The surface that this nanobody covers runs along the exposed face of a helix and over a nearby loop and its flanking helices, mixing charged side chains with nonpolar patches. It belongs to an IS110 family transposase from Nonomuraea, of which the sequence may represent a single domain.

Target sequence: MIDACLRLRPSSVTDAEERTRRIRDLTSEVHAADAKLTELVEQPVGHLLQMRGIGVITAALCWVSWSGPGRFRNEAAFAALAGVSPIEASSGKHTRHRLNPFGDRALNRALHQIALTLERCDPETQNYLARRTSDGKTRREAIRRLKRFLARKIYRALEHPPPPAQAA

Starting nanobody: EVQLLESGGGLVQPGGSLRLSCAASGRDFEFFKMAWFRQAPGKERELVSEISYSGNTKYADSVKGRFTISRDNSKNTLYLQMNSLKPEDTAVYYCNAKRYIYGGRSNYWGQGTLVTVSS

In silico complex, binder last:
């Protein structure tokens, strides 16, 4: 509960007690916000919350970036918004208006967070990344490919919601 | 970490009533979506009812009008009032606590309590 920064400045018990109280208050506020956001997100995109690695905030970011069915021509257009398109595809068509270099930064960060969570906790993802490394890819290259795969998977789930999932 | 303990199951005749309770230990009870599931012999576990953080409820069609879910956050307790019980309601009833957190979700189950509706 008390972290190392309190050891660097242990001037009084009152200071440590105040910091502990503030951390508890902020933690409670975060928990309440997460619960409220879950209620808002669950109705439109609750099936995203069932996907491993996707949390409330990242689901909300994907939902907002997608903005509704039919807004993107295809999976590749959604991946391009996220800034995870294949390099070869963009170099083959060098036009300034077709290739928007500024993709949605929030969506890219959301995909990155999902990928990092899966790397930590998902055996299928861990096996995928191990195979890419065996094939000589850098971790950065492997993660970028994973984020592109995730973008396509998330797009398909948003455009074509599956039937309600059973309780696991 | 949350532990869930159901109680209140038993044998009851058709048309009777039972009230199930689920006592939760641990922190943050108020932030969970709470639910009752049931599993009859040879069948898959199915959702009976759920109640959200804000108190919004859902019911399976088979129990609407007969069952009422409620929660008391001050006592860390979830309830299921079951009225007009039918033989088809015979099952093990499970308490479930679920919340979505950063990078995943927490999902806890109780051990279950048996409800038998029989003449």
């Amino acid at each position: 509960m008390i972290d190392a920064c309190l050891r660097l400045r242990p001037s009084s018990v009152t200071d440590a007690e105040e910091r502990t109280r503030r951390i508890r208050d902020l933690t409670s506020e975060v928990h309440a916000a997460d619960a409220k956001l879950t209620e808002l997100v669950e109705q439109p995109v609750g099936h995203l919350l069932q996907m491993r690695g996707i949390g409330v905030i990242t689901a909300a970011l994907c939902w907002v970036s997608w903005s509704g069915p039919g807004r993107f021509r295809n999976e590749a257009a959604f991946a391009a918004l996220a800034g995870v398109s294949p390099i070869e595809a963009s170099s083959g068509k060098h036009t300034r208006h077709r290739l928007n270099p500024f993709g949605d930064r929030a969506l890219n960060r959301a995909l990155h967070q999902i990928a990092l969570t899966l790397e930590r906790c998902d055996p299928e993802t861990q096996n995928y990344l191990a195979r890419r490394t065996s094939d000589g890819k850098t971790r950065r290259e492997a993660i970028r490919r994973l984020k592109r795969f995730l973008a396509r998977k998330i797009y398909r789930a948003l455009e074509h919601p599956p039937p309600p999932a059973q309780a696991a | 970490e949350v532990q869930l303990l159901e109680s209140g199951g038993g044998l009851v005749q058709p048309g009777g009533s039972l009230r199930l309770s689920c006592a939760a230990s641990g922190r943050d009870f108020e932030f969970f979506k709470m639910a009752w599931f049931r599993q009859a012999p040879g069948k898959e576990r199915e959702l009976v009812s759920e109640i959200s953080y804000s108190g919004n409820t859902k019911y399976a069609d088979s129990v609407k009008g007969r069952f009422t879910i409620s929660r008391d956050n001050s006592k860390n307790t979830l309830y299921l009032q079951m009225n007009s019980l039918k033989p088809e309601d015979t099952a093990v009833y499970y308490c479930n606590a679920k919340r979505y957190i950063y990078g995943g979700r927490s999902n806890y189950w109780g051990q279950g309590t048996l409800v038998t509706v029989s003449s």

Residues are numbered sequentially along each chain, without an antibody numbering scheme. All structures and binding effects described here are computed, and none has been measured.

At the start, the binder's CDR1 sets Asp28 and Phe31 against target His31, with Lys33 forming a salt bridge to Glu42. Its CDR2 gathers Ser52, Tyr53 and Ser54 around target Glu39. From CDR3, Tyr100 lies on the target's Thr38, Leu49 and Val56, and Tyr102 hydrogen-bonds to its Gln113. Each mutant is made from the running best and compared with it.

The I101G mutant, altered in CDR3, is predicted to bind more tightly than the starting design. Ile101 has no lasting contact with the target, whereas Gly101 forms a main-chain hydrogen bond with the backbone of target Val56. Removing the branched side chain probably lets the loop settle closer. Elsewhere, binder Asp28 gains a hydrogen bond to target Ser28, while Phe37 leaves target Ala167. This mutant becomes the running best.

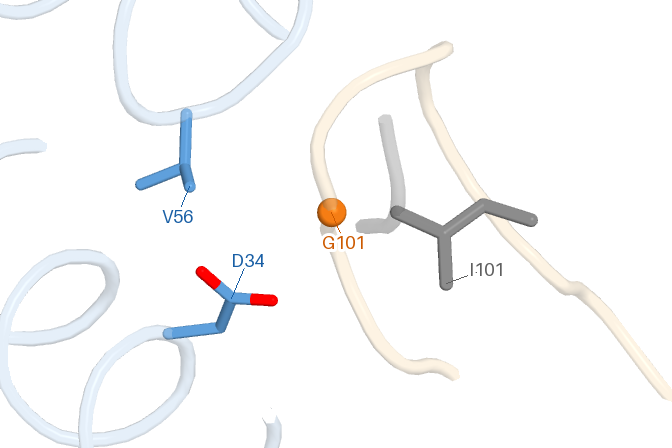
I101G near target Asp34 and Val56, with the old side chain in gray, the new in orange and target residues in blue. Dashes in these pictures mark polar contacts in a single prediction; the discussion ignores those that don't recur across predictions.

With Y100R, also in CDR3, predicted binding is far weaker. The tyrosine rests on target Thr38 and Leu49 and hydrogen-bonds to Gln50, but the arginine mutant yields no reliable bound structure. A flexible, charged chain is presumably a poor replacement for a ring on this partly nonpolar patch.

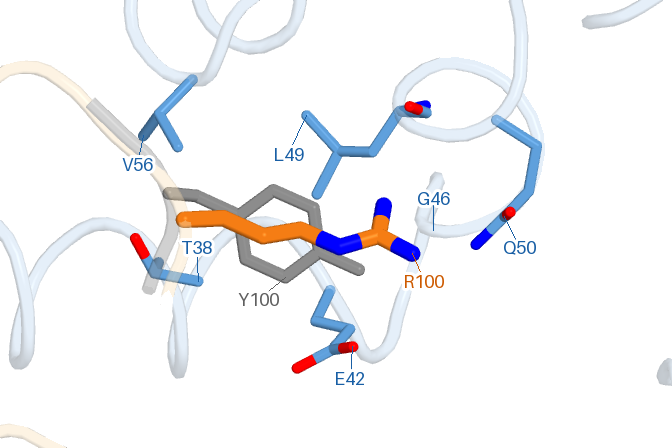
Y100R with target Thr38, Leu49, Gln50 and Val56.

Y53L in CDR2 is likewise predicted to bind much more weakly. Tyr53 lies across target Ala35, Lys36 and Glu39, its backbone hydrogen-bonded to the glutamate. With leucine, the binder cannot be placed with confidence, which suggests that nonpolar bulk alone is insufficient here.

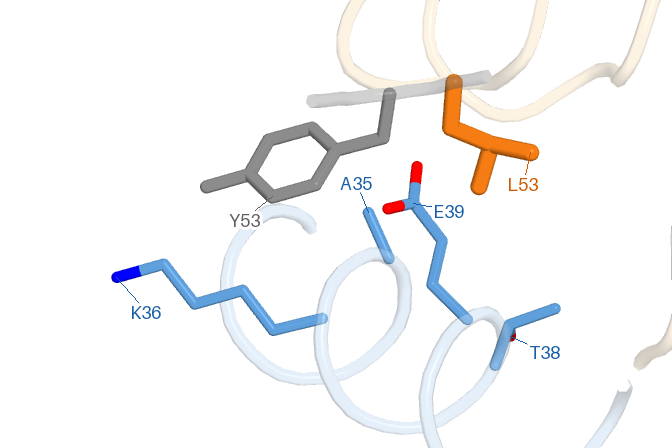
Y53L beside target Ala35, Lys36 and Glu39.

At the next position, S54Y brings a large drop in predicted affinity. Ser54 holds target Glu39 through both backbone and side chain, and no dependable complex emerges for the mutant. Tyrosine retains a hydroxyl but probably carries it too far out to reach the same carboxylate.

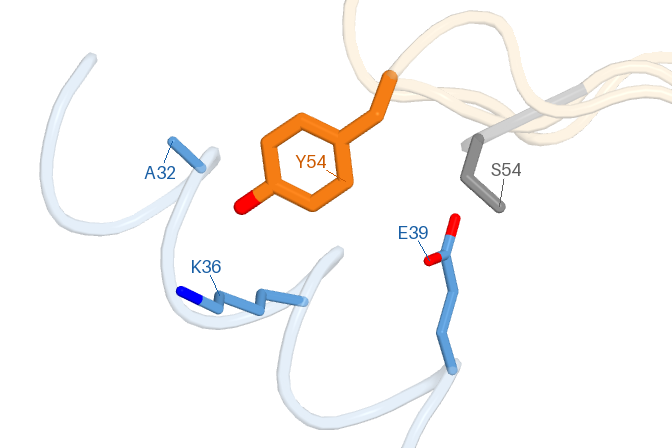
S54Y with target Ala32, Lys36 and Glu39.

K98L and G103S, made together in CDR3, are predicted to tighten binding. Lys98 only grazes target Ala168, and the leucine has no persistent contact. Gly103 brushes target Thr117, while serine extends that light touch to Gly53, Ile54 and Gly55. These faint contacts do little to explain the gain, which cannot be assigned to either substitution alone. Both pass into the running best.

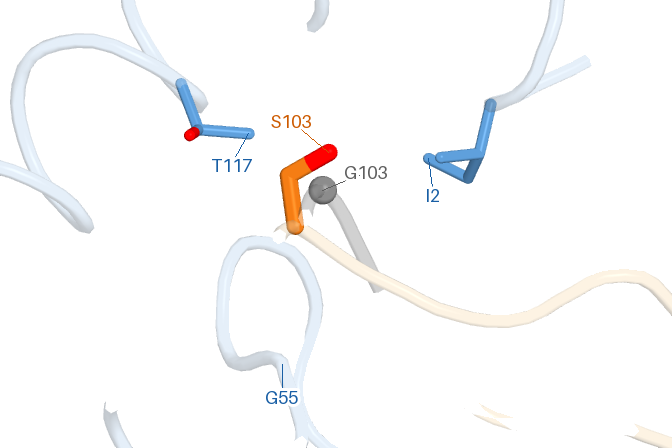
G103S near target Gly55 and Thr117.

Y53T leaves predicted binding essentially unchanged. Threonine covers less of the target helix than tyrosine, resting only on Ala35, but it keeps the backbone hydrogen bond to Glu39 and adds one from its hydroxyl. That bond may offset the lost packing, an option leucine lacks. Binder Arg99 also loses its hydrogen bond to target His31. The running best keeps Tyr53.

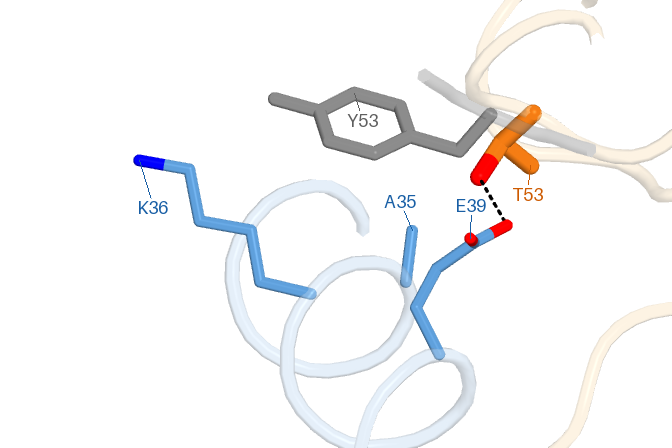
Y53T against target Ala35, Lys36 and Glu39.

The CDR3 mutant Y108H is expected to bind about as well as the running best. Neither ring stays in contact with the target, so the exchange has little to act on, and it is not retained.

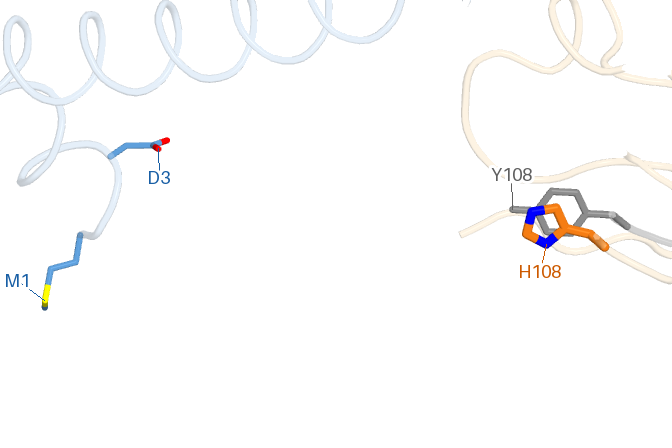
Y108H with target Met1 and Asp3.

Combining Y100E with R105G gives a mutant predicted to bind more weakly, and in a different orientation. Binder residue 100 leaves target Thr38, Leu49 and Gln50 for the Gly53–Gly55 loop, where the glutamate hydrogen-bonds to the backbone of Gly53 and Ile54. Removing Arg105 also takes away its hydrogen bond to target Gln50. The new arrangement apparently fails to repay these losses, though the share of each substitution is unknown.

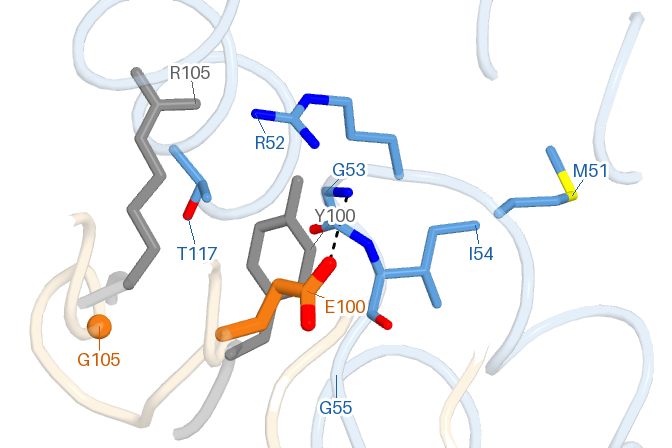
Y100E and R105G by target residues Met51 to Gly55 and Thr117, with the old binder laid onto the new pose.

S52T in CDR2 makes no appreciable difference to predicted affinity. Threonine preserves the serine's hydrogen bond to target Glu39 and adds some packing against it. The position seems to tolerate an extra methyl group beside the hydroxyl, but Ser52 stays.

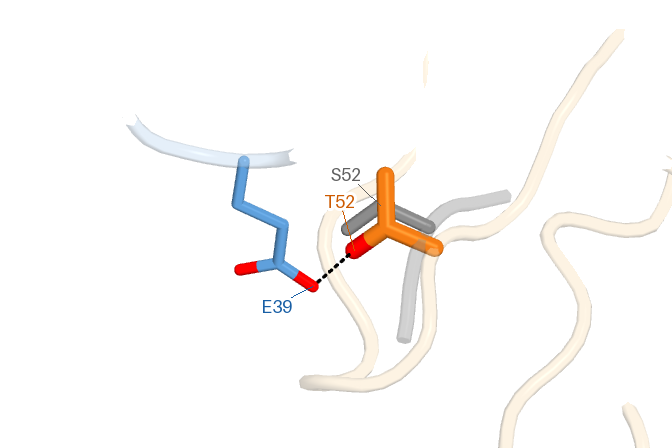
S52T next to target Glu39.

The double mutant G101Y with S103L is predicted to bind far more weakly. Tyr101 keeps the backbone bond to target Val56, and Leu103 only skims Gly55, Thr58, Gln113 and Thr117. In CDR1, binder Arg27 and Asp28 lose contact with target Arg24 and Ser28, respectively. Added bulk in CDR3 may shift the whole nanobody, although either substitution could be responsible.

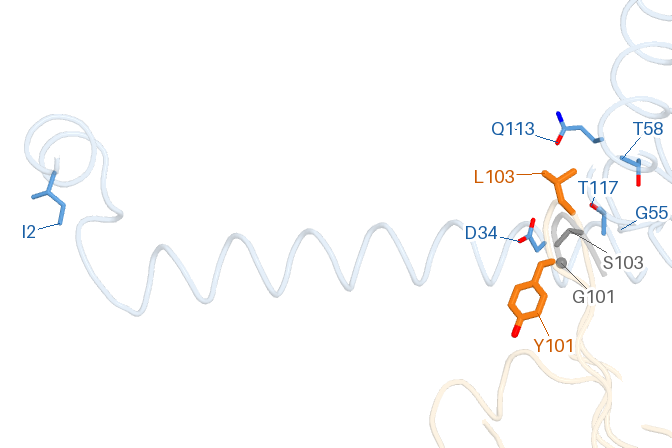
G101Y and S103L among target Asp34, Gly55, Thr58, Gln113 and Thr117.

When Y100L is paired with G104N, predicted binding again weakens sharply. Leucine touches target Leu49 and Val56 but gives up the tyrosine's contact with Thr38 and its hydrogen bond to Gln50. Asn104 loses the glycine's slight contact with target Ile54 and Gly55. Binder Arg105 switches from the Gln50 side chain to nearby target backbone, and Arg99 loses its salt bridge to target Asp34. CDR3 appears to be seated less well, through one substitution or both.

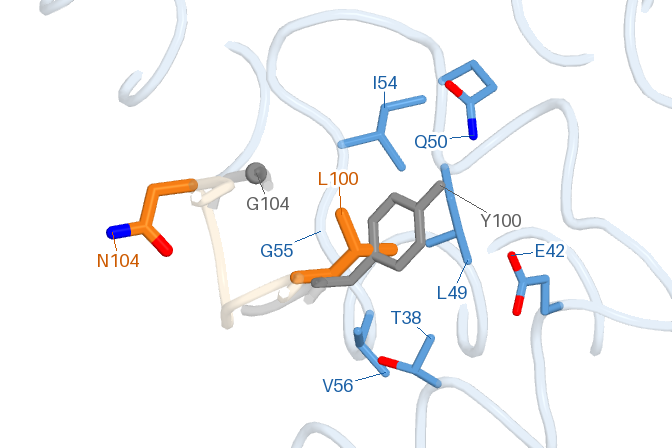
Y100L and G104N near target Thr38, Leu49, Gln50, Ile54, Gly55 and Val56.

Y53D is predicted to bind much more weakly than the running best. In place of the ring lying on target Ala35, Lys36 and Glu39, there is now a short acid, and no convincing complex is obtained. Repulsion from Glu39 is a likely cause, since the similarly small but neutral threonine is tolerated.

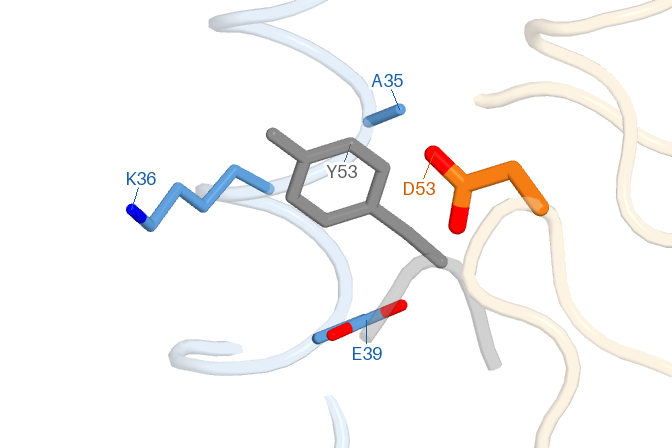
Y53D beside target Ala35, Lys36 and Glu39.

For G101P, the prediction is tighter binding. Proline keeps the glycine's backbone hydrogen bond with target Val56, and the changes appear in its neighbors. Binder Tyr100 now also packs against target Gly55 and Val56, and Tyr102 forms a main-chain bond with target Ile57, although both Tyr100 and Arg105 release the Gln50 side chain. Proline restricts backbone rotation and may hold CDR3 in a shape that suits the target's main chain. It replaces glycine in the running best.

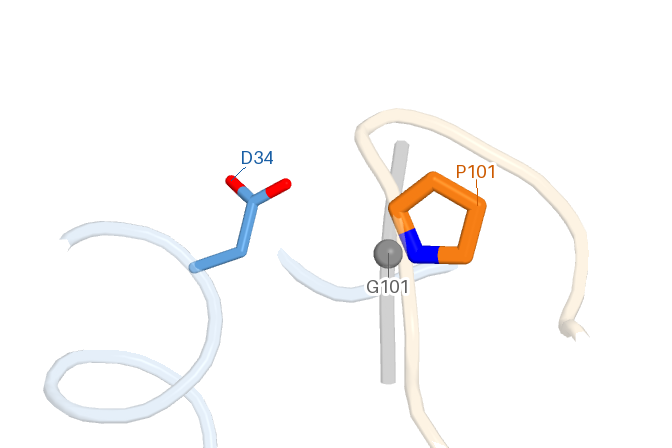
G101P near target Asp34.

Y53E causes a steep fall in predicted affinity. The glutamate still touches target Ala35, but it loses the tyrosine's other contacts and brings a negative charge close to Glu39. Small gains elsewhere, including a restored bond from binder Tyr100 to target Gln50, do not compensate. As with aspartate, charge repulsion is the probable explanation.

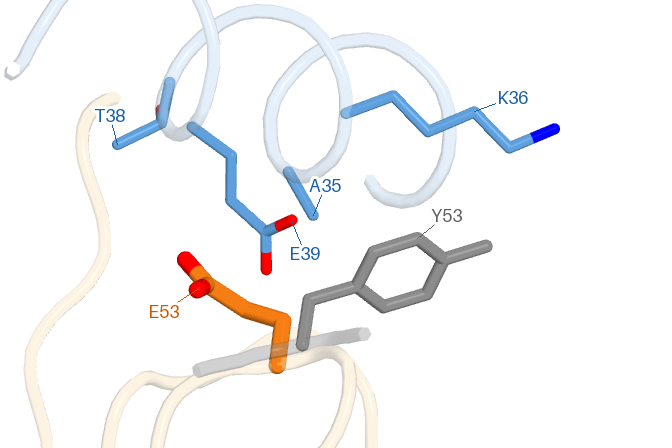
Y53E with target Ala35, Lys36, Thr38 and Glu39.

In CDR1, F31L is predicted to weaken binding greatly. Phe31 spreads over target Ser28, His31 and Ala32, while the leucine mutant has no well-defined bound position. A flat ring probably covers this stretch of helix better than a smaller, branched chain.

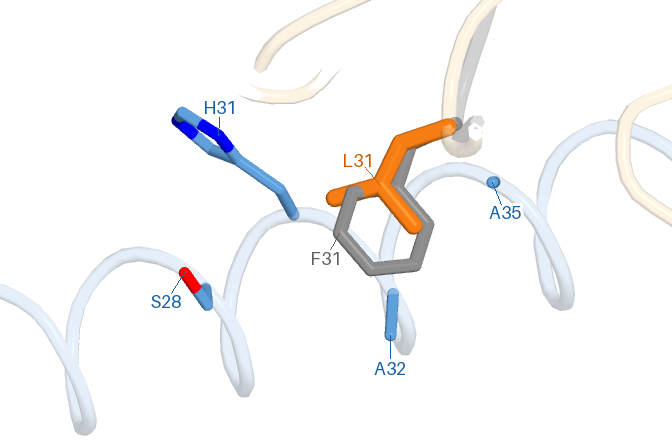
F31L over target Ser28, His31, Ala32 and Ala35.

The S103N mutant is expected to bind far more weakly. In the running best, with Pro101 in place, Ser103 hydrogen-bonds to target Thr58, Thr117 and the backbone of Gly53, and it rests against Gln113. Asparagine keeps only the bond to Thr117, and CDR1 contacts with target Arg24 and Ser28 are lost as well. The amide seems too large for a niche that accommodates a hydroxyl.

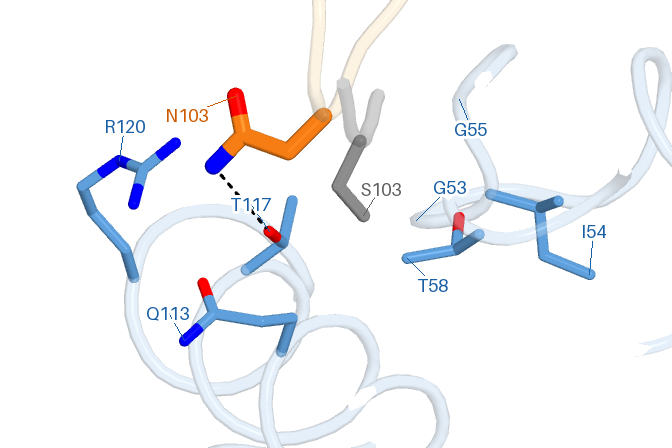
S103N among target Gly53, Thr58, Gln113 and Thr117.

With S103D, too, predicted binding is much weaker. Aspartate forms a salt bridge with target Arg120 but abandons the serine's hydrogen bonds. The same CDR1 contacts disappear, and binder Tyr100 lifts off target Gly55. A new charge pair evidently need not make up for a lost close fit.

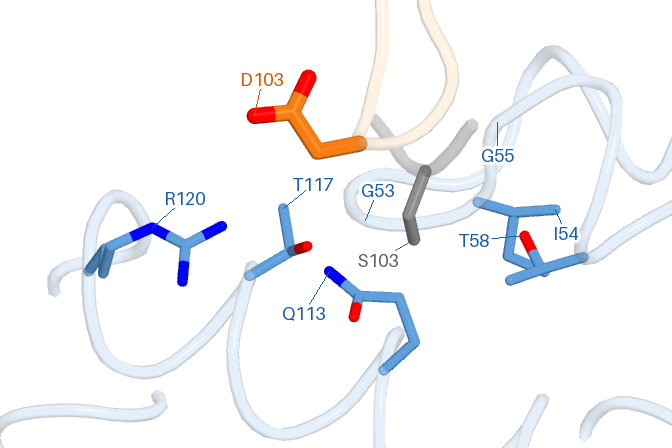
S103D with target Gly53, Thr58, Thr117 and Arg120.

Y102G in CDR3 is predicted to bind far more weakly. Tyr102 lies against target Ile57, Thr58 and Gln113, while its backbone bonds to Ile57 and Thr58. Glycine loses this packing and bonds instead to target Asp34 and Val56, and binder Arg99 loses its salt bridge with Asp34. The ring probably both covers the surface and keeps the loop aligned.

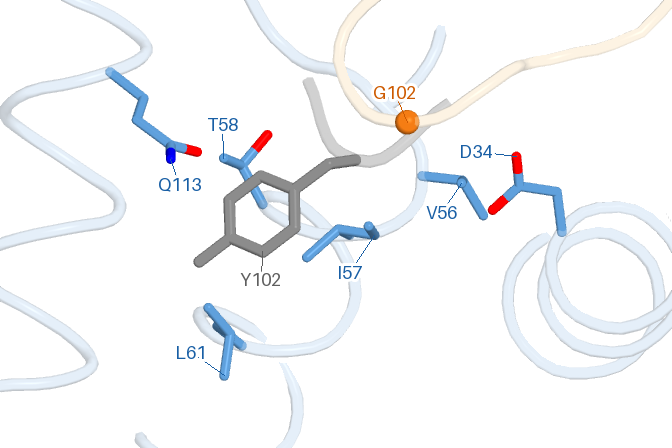
Y102G near target Asp34, Val56, Ile57, Thr58 and Gln113.

The best design overall carries K98L, I101P and G103S, all in CDR3. It is predicted to bind far more tightly than the starting nanobody, though its modelled interface is only moderately certain.

Final nanobody: EVQLLESGGGLVQPGGSLRLSCAASGRDFEFFKMAWFRQAPGKERELVSEISYSGNTKYADSVKGRFTISRDNSKNTLYLQMNSLKPEDTAVYYCNALRYPYSGRSNYWGQGTLVTVSS

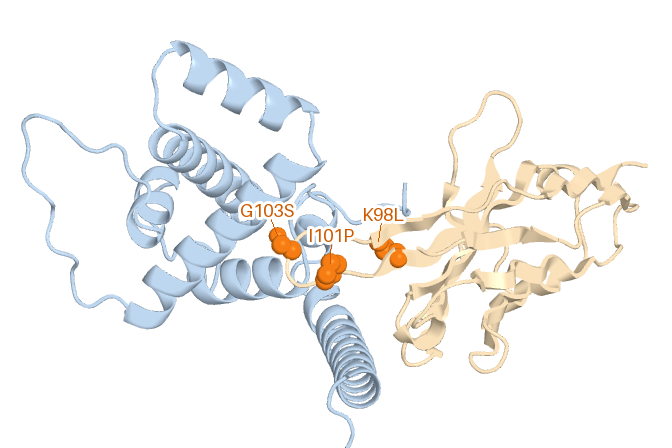
The whole final complex, with the target in pale blue, the binder in pale orange and side chains that differ from the start as orange spheres.

On this target, the predictions favor a CDR3 that lies closely along the main chain from Gly53 to Thr58. At binder position 101, glycine is preferred to isoleucine and proline to glycine. Tyrosines are favored on either side, Tyr100 over the target's Thr38, Leu49 and Val56, and Tyr102 against its Ile57, Thr58 and Gln113. Position 103 is best served by the small hydroxyl of serine, between target Thr58 and Thr117. Leu98 accompanies it, with no demonstrated role of its own.

Along the target helix, the predictions favor an aromatic ring at binder position 31 and neutral hydroxyl-bearing residues around target Glu39: serine or threonine at 52, tyrosine or threonine at 53, and serine at 54. Binder Lys33 and Arg99 pair with target Glu42 and Asp34, though neither is tested by substitution. The changes to avoid are acids at binder position 53, leucine at 31 or 53, a bulky ring at 54, side chains larger than serine at 103, and removal of the rings at 100 and 102.